Designing a minibinder against SdhE

The target is FAD assembly factor SdhE, from unclassified Gammaproteobacteria.

Target sequence: MTGKPNSRQLSKNRLYWRCRRGMLELDYLLQNYLHKHYESFTPADMMAFEKLLDTPDALLLEYLMGRSTSVDPVIRDVIQKVRAAITH

Starting binder: SKLAIKNAKKVLKLVEKKDKKKSIKFVKKIIKEYEKYEENGGEEIEGGYDPAKFSFLQYLAYIVLEQLKSEEISERRWEFLRRITKSFLKAFQ

Structure prediction before any mutation:
Amino acid sequence: MTGKPNSRQLSKNRLYWRCRRGMLELDYLLQNYLHKHYESFTPADMMAFEKLLDTPDALLLEYLMGRSTSVDPVIRDVIQKVRAAITH
Amino acid sequence: SKLAIKNAKKVLKLVEKKDKKKSIKFVKKIIKEYEKYEENGGEEIEGGYDPAKFSFLQYLAYIVLEQLKSEEISERRWEFLRRITKSFLKAFQ
Repeated sequence: MTGKPNSRQLSKNRLYWRCRRGMLELDYLLQNYLHKHYESFTPADMMAFEKLLDTPDALLLEYLMGRSTSVDPVIRDVIQKVRAAITH
Repeated sequence: SKLAIKNAKKVLKLVEKKDKKKSIKFVKKIIKEYEKYEENGGEEIEGGYDPAKFSFLQYLAYIVLEQLKSEEISERRWEFLRRITKSFLKAFQ
């Protein structure tokens, strides 16, 4: 009926799956960022978001709530972007 | 802090009543307070703001505002707002 998703849509779908952490807060914050910004991702943005998604849930929540700061500047930068996406 | 928890509980009461107008009014007040805090370089001493709990409240406020944009609000959307507000409260209690 419909054609296959193109390569860009397949990549977005895979990222959406990885955003589903089972915590409503994390799911919303991550999916909101992806939804608003995926079409403008540079390769660096993609790498940074994928690295963020490799972060365990408890630590990811702590970063997003400002309880802990990552020593990794790549993670720090993408955390700021995820936070900014919810406030705009 | 006690203030962030108190405000999140008020958000819960309003979304449980499905009171769109009051919910929007209240969360806009929360957002305005956060904007004042940022404009002052984070120097909001009175009120005992805990940055982590204040960030949580700010996220909740923007989520409520976004979900209540539509003229008509489905029961599914009200249920989502109740669930996510409760989830935020559980994280801080």

All structures and binding effects here are computed estimates that only experiments could confirm.

Trial 1. In the Ile84Phe variant, predicted recognition of the target is poorer than in the template, meaning the best design so far, here the starting binder. Ile84, on binder helix 4, rests against target Leu24 and Tyr28. Phenylalanine keeps both and reaches Glu25, but binder Tyr59 loses target Leu29 and its hydrogen bond to the Leu64 backbone, while binder Gln58 leaves target Thr87. The bulky ring may shift the neighbouring helix. Ile84 stays.

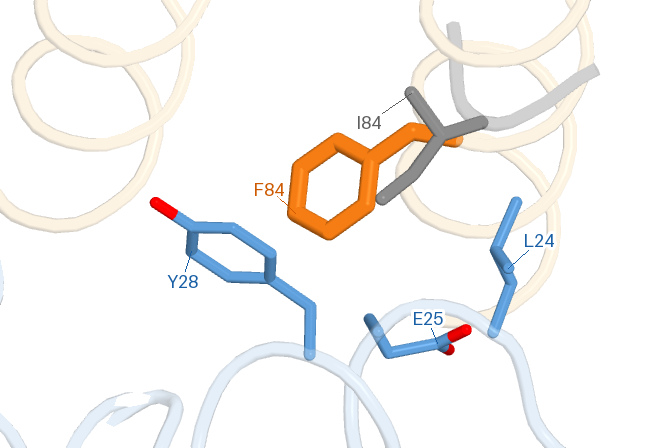
Ile84Phe, with the old side chain in gray, the new one in orange, and target Leu24, Glu25 and Tyr28 in blue. These views use one predicted model apiece and draw its polar contacts as dashes; some don't hold up in repeat predictions, and the text doesn't count them.

Trial 2. In the Tyr62Met/Ile84Val variant, the bond with the target is predicted to be far weaker than in the template. Tyr62, on binder helix 3, lies against target Ile86 and Thr87 and hydrogen-bonds to the Thr87 backbone. Methionine lacks the hydroxyl for that bond, and valine offers less surface to target Leu24 and Tyr28. The variant cannot be placed reliably on the target, and neither mutation can be blamed alone. Both are dropped.

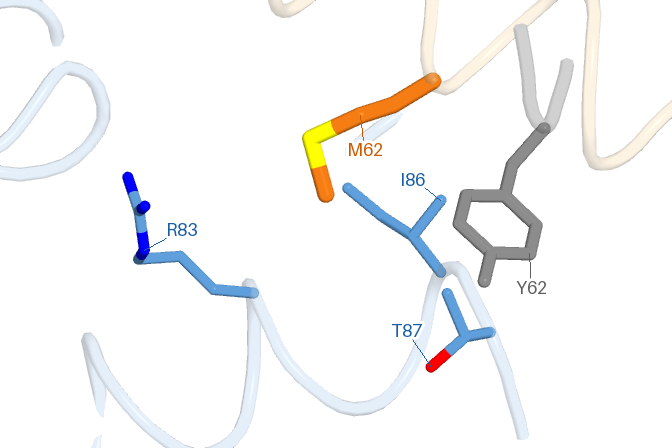
Tyr62Met beside target Arg83, Ile86 and Thr87.

Trial 3. The modelled complex with the binder bearing Phe88Lys is likely much looser than with the template. Phe88, on binder helix 4, leans on target Glu25. Lysine might seem a natural partner for that acid, yet no dependable bound arrangement emerges. The ring may supply packing that a flexible, charged chain cannot replace, and it is retained.

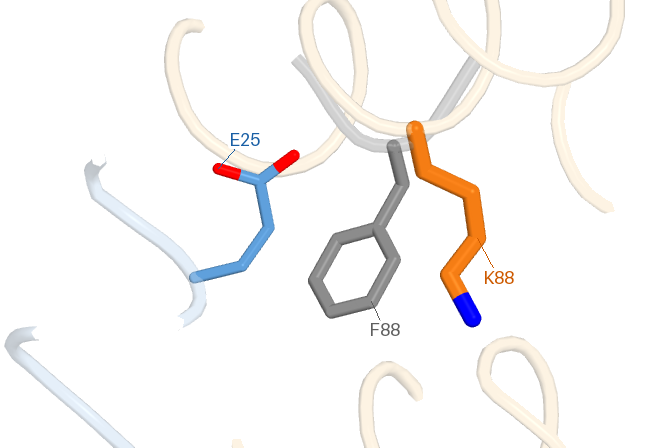
Phe88Lys near target Glu25, with the variant laid onto the template's pose.

Trial 4. Tyr59Ile probably brings a gain in predicted affinity. On binder helix 3, Tyr59 touches target Leu29, Met65 and Ile86 and hydrogen-bonds to target Arg83 and the Leu64 backbone. Isoleucine gives up those bonds and settles against target Arg83 and Ile86. Meanwhile binder Phe56 gains target Leu29 and Leu64, and binder Ala91 meets target Met65. A smaller hydrophobic residue seems to let its neighbours fit better, outweighing the lost bonds. Ile59 enters the template.

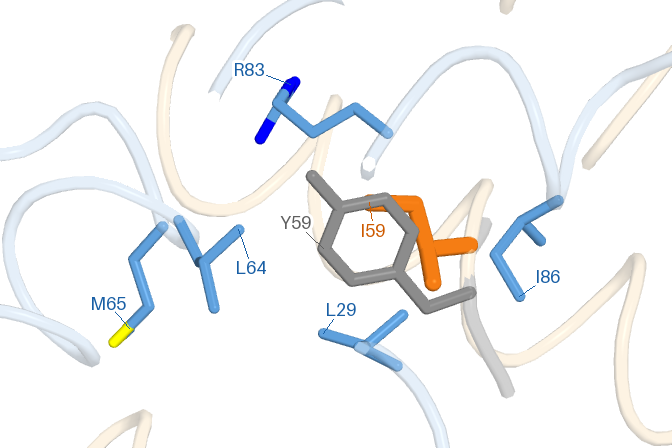
Tyr59Ile among target Leu29, Leu64, Met65, Arg83 and Ile86.

Trial 5. In the Phe56Leu variant, computed recognition of the target is about equal to that of the template. Phe56, on binder helix 3, spans target Leu29, Leu61, Leu64 and Met65, whereas leucine keeps only Met65. New contacts elsewhere, from binder Gln58 to target Thr87 and from binder Ser87 to target Glu25, may compensate. With no clear gain, the template keeps Phe56.

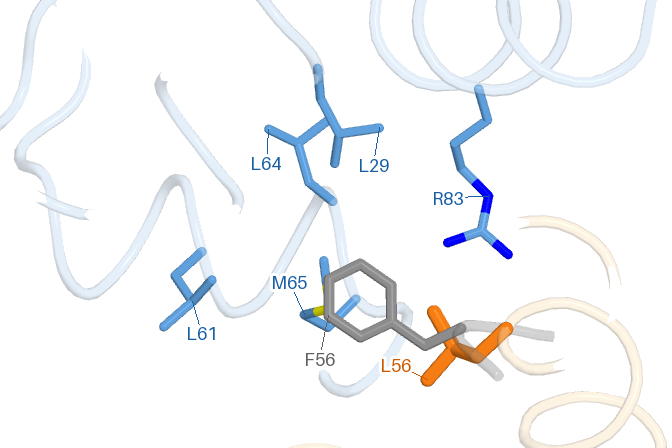
Phe56Leu with target Leu29, Leu61, Leu64, Met65 and Arg83.

Trial 6. In the Ser55Asp variant, binding is expected to be much weaker than in the template. Ser55, on binder helix 3, hydrogen-bonds to target Arg83, and aspartate turns this into a salt bridge. However, the adjacent binder Phe56 loses target Leu29 and Leu64. The ion pair may not repay the disturbed packing and the cost of stripping water from a charge. Ser55 remains.

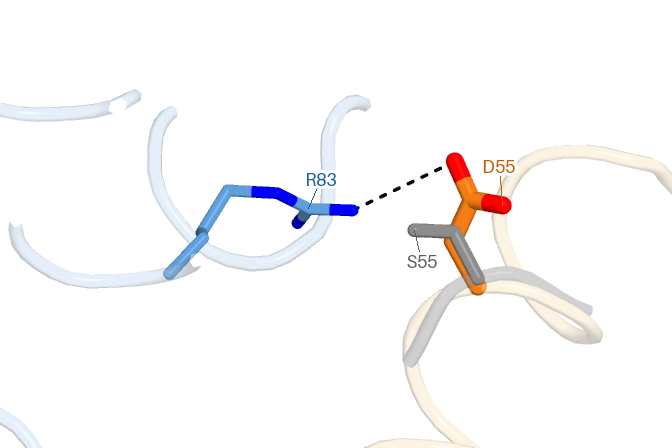
Ser55Asp next to target Arg83.

Trial 7. The predicted complex with the binder bearing Ile63Val is likely looser than with the template. Either side chain, on binder helix 3, touches target Tyr28 and Ile86, but valine is shorter by a carbon. Binder Phe56 also loses target Leu29, and binder Phe92 loses target Met65. Isoleucine presumably fills this hydrophobic space more completely, and it stays.

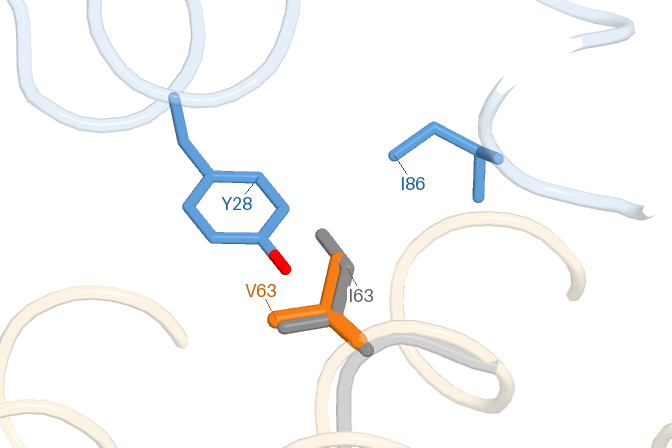
Ile63Val with target Tyr28 and Ile86.

Trial 8. Ser87Ile probably causes a large loss in computed affinity. Ser87, on binder helix 4, only grazes target Leu24 and Glu25. Isoleucine presses against both, but binder Phe56 loses target Leu29 and Leu61, and binder Ala52 loses target Arg67. A branched, nonpolar side chain may suit the acidic neighbour poorly and tilt the binder away from other contacts. The mutation is discarded.

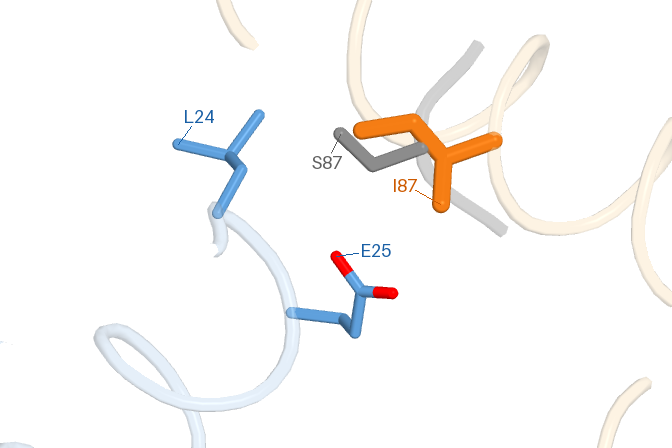
Ser87Ile beside target Leu24 and Glu25.

Trial 9. In the Ser87Arg variant, predicted recognition of the target is improved over the template. Where serine hardly reaches the target, arginine lies along target Glu25 and forms a salt bridge with it, leaving the other contacts unchanged. Set against the isoleucine result, this suggests that the position rewards a flexible, positive side chain more than bulk alone. Arg87 is carried forward.

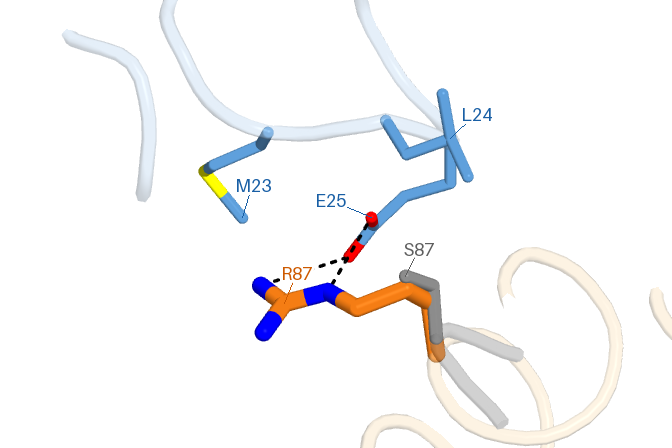
Ser87Arg with target Met23, Leu24 and Glu25.

Trial 10. In the Ala91Asn variant, the modelled bond with the target is stronger than in the template. Ala91, near the end of binder helix 4, touches target Met65. Asparagine preserves that contact, hydrogen-bonds to target Glu25, and uses its own backbone to bond to Arg67 in a target loop. These polar links appear to outweigh the contacts lost between binder Phe56 and target Leu61 and between binder Phe88 and target Glu25. Asn91 joins the template.

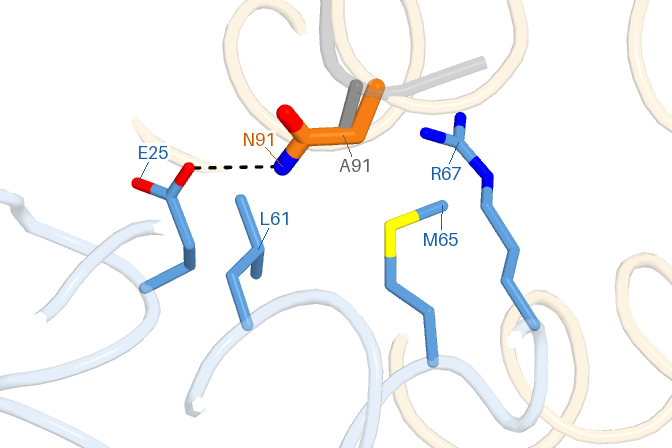
Ala91Asn among target Glu25, Leu61, Met65 and Arg67.

Trial 11. The complex with the binder bearing Arg87Asn is predicted to be far looser than with the template. Asparagine still touches target Glu25, but a neutral hydrogen bond replaces the salt bridge. On binder helix 3, Ala52, Phe56 and Ile63 also lose target Gly66, Leu64 and Ile86, respectively. Arginine's charge and reach seem to matter beyond simply meeting the glutamate, and Arg87 is kept.

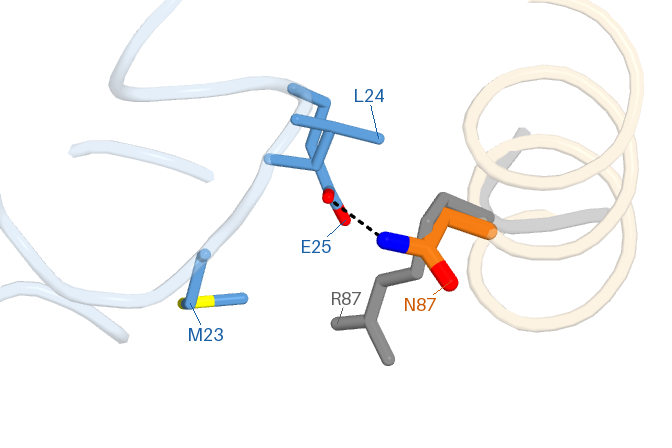
Arg87Asn near target Met23, Leu24 and Glu25.

Trial 12. Ala52Val probably means a large loss in predicted affinity. Ala52, on binder helix 3, sits against Gly66 in the target loop, and with valine the binder finds no well-defined position. Because glycine has no side chain, the binder can approach the backbone closely here, possibly leaving no room for a branched residue. Ala52 stays.

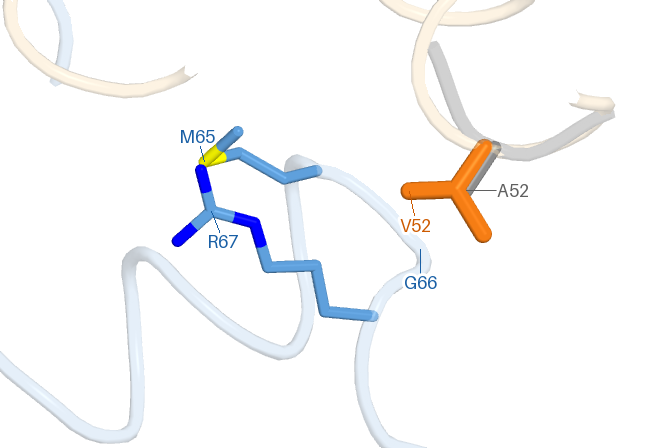
Ala52Val, laid onto the template's pose, with target Met65, Gly66 and Arg67.

Trial 13. In the Ala52Gly/Arg87Ser variant, computed recognition of the target is much poorer than in the template. Glycine only brushes target Met65 and Gly66, while serine trades the salt bridge with target Glu25 for a hydrogen bond. Binder Phe56 also loses target Leu64, and binder Ile84 loses target Tyr28. Trial 9 suggests that serine accounts for some of the decline, but the share due to glycine is unknown. Neither is adopted.

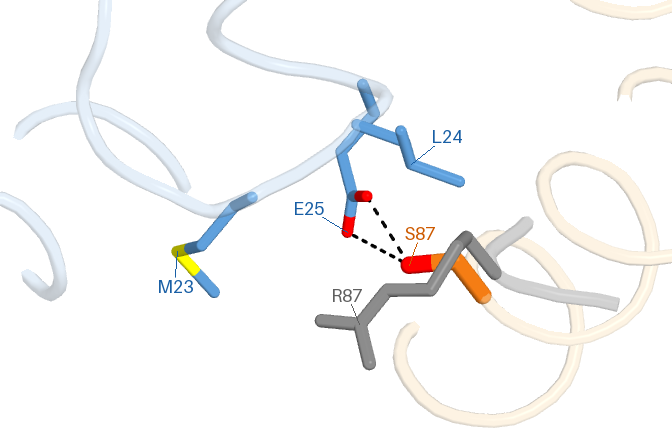
Arg87Ser beside target Met23, Leu24 and Glu25.

Trial 14. In the Phe80Arg variant, binding is expected to be far weaker than in the template. Phe80, on binder helix 4, covers target Leu24 and Tyr28, a largely nonpolar surface suited to an aromatic ring. The arginine variant yields no trustworthy model of the complex, plausibly because burying a charge there is costly. Phe80 is retained.

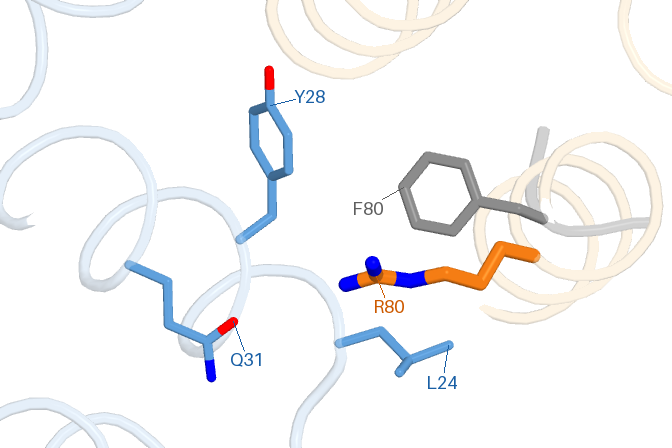
Phe80Arg with target Leu24, Tyr28 and Gln31.

Trial 15. The modelled complex with the binder bearing Tyr62His/Ile84Leu is likely tighter than with the template. Histidine keeps tyrosine's contacts with target Ile86 and Thr87 using a smaller ring. Leucine still meets target Leu24 but exchanges Tyr28 for Glu25. Unlike the pair in trial 2, this one preserves a ring at 62 and the side-chain volume at 84, which may explain why it is tolerated. The contacts do not clearly explain the gain, and neither mutation can take the credit alone. Both enter the template.

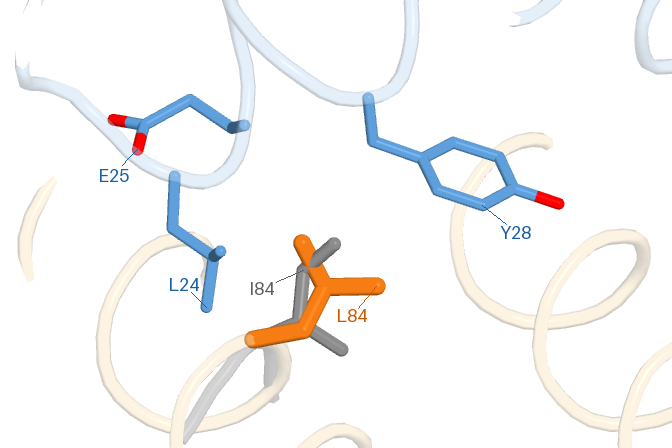
Ile84Leu among target Leu24, Glu25 and Tyr28.

Trial 16. Ile63Val, now made in the updated template, probably gives a loss in predicted affinity. Valine again touches target Tyr28 and Ile86, and this time no contacts change elsewhere, so the contacts alone do not explain the result. The agreement with trial 7 suggests that how fully the side chain fills this space matters. Ile63 remains.

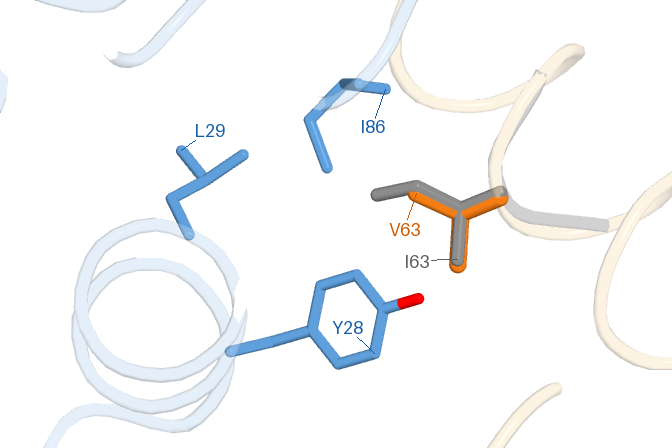
Ile63Val near target Tyr28, Leu29 and Ile86.

Trial 17. In the Ser55Phe variant, predicted recognition of the target is far poorer than in the template. Phenylalanine cannot reproduce serine's hydrogen bond to target Arg83, and the variant has no reliable placement on the target. Together with the aspartate result, this points to a site that suits a small, neutral, polar residue. Ser55 is kept.

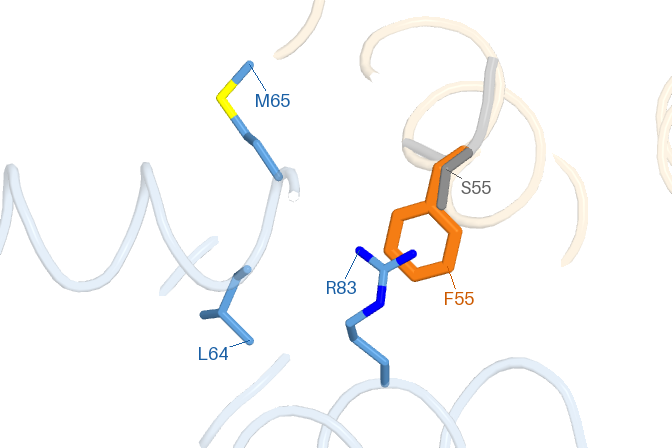
Ser55Phe, laid onto the template's pose, with target Leu64, Met65 and Arg83.

The best design overall comes from trial 15 and carries Tyr59Ile/Tyr62His/Ile84Leu/Ser87Arg/Ala91Asn. It is predicted to bind far better than the starting binder, and its interface is modelled with confidence.

Final binder: SKLAIKNAKKVLKLVEKKDKKKSIKFVKKIIKEYEKYEENGGEEIEGGYDPAKFSFLQILAHIVLEQLKSEEISERRWEFLRRLTKRFLKNFQ

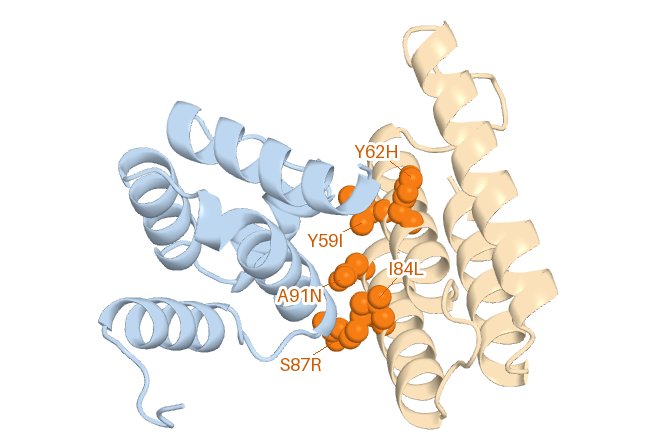
The whole final complex, with the target in pale blue, the binder in pale orange, and side chains that differ from the start as orange spheres.

The predictions favor a binder that lays two helices across the hydrophobic surface of SdhE. On binder helix 3, Phe56 covers target Leu29, Leu64 and Met65, although leucine does about as well. Isoleucine is preferred to tyrosine at 59, against target Arg83 and Ile86, and to valine at 63, against target Tyr28 and Ile86. On helix 4, Phe80 covers target Leu24 and Tyr28. Binder His62, on target Ile86 and Thr87, and binder Leu84, on target Leu24 and Glu25, are supported only as a pair.

Around this packing, the predictions favor specific polar partners. Target Glu25 takes a salt bridge from the long, positive binder Arg87 and a hydrogen bond from binder Asn91, while target Arg83 pairs with the small binder Ser55. The binder's own Arg83 touches target Leu24, and its Gln67 hydrogen-bonds to target Tyr28, but neither is varied in these trials.

The binder changes to avoid, by these predictions, are a positive charge replacing the ring at 80 or 88, added bulk at 52, an acid or a large ring at 55, phenylalanine at 84, and a shorter, uncharged residue at 87. A new local contact is worth having only if the rest of the interface can accommodate it.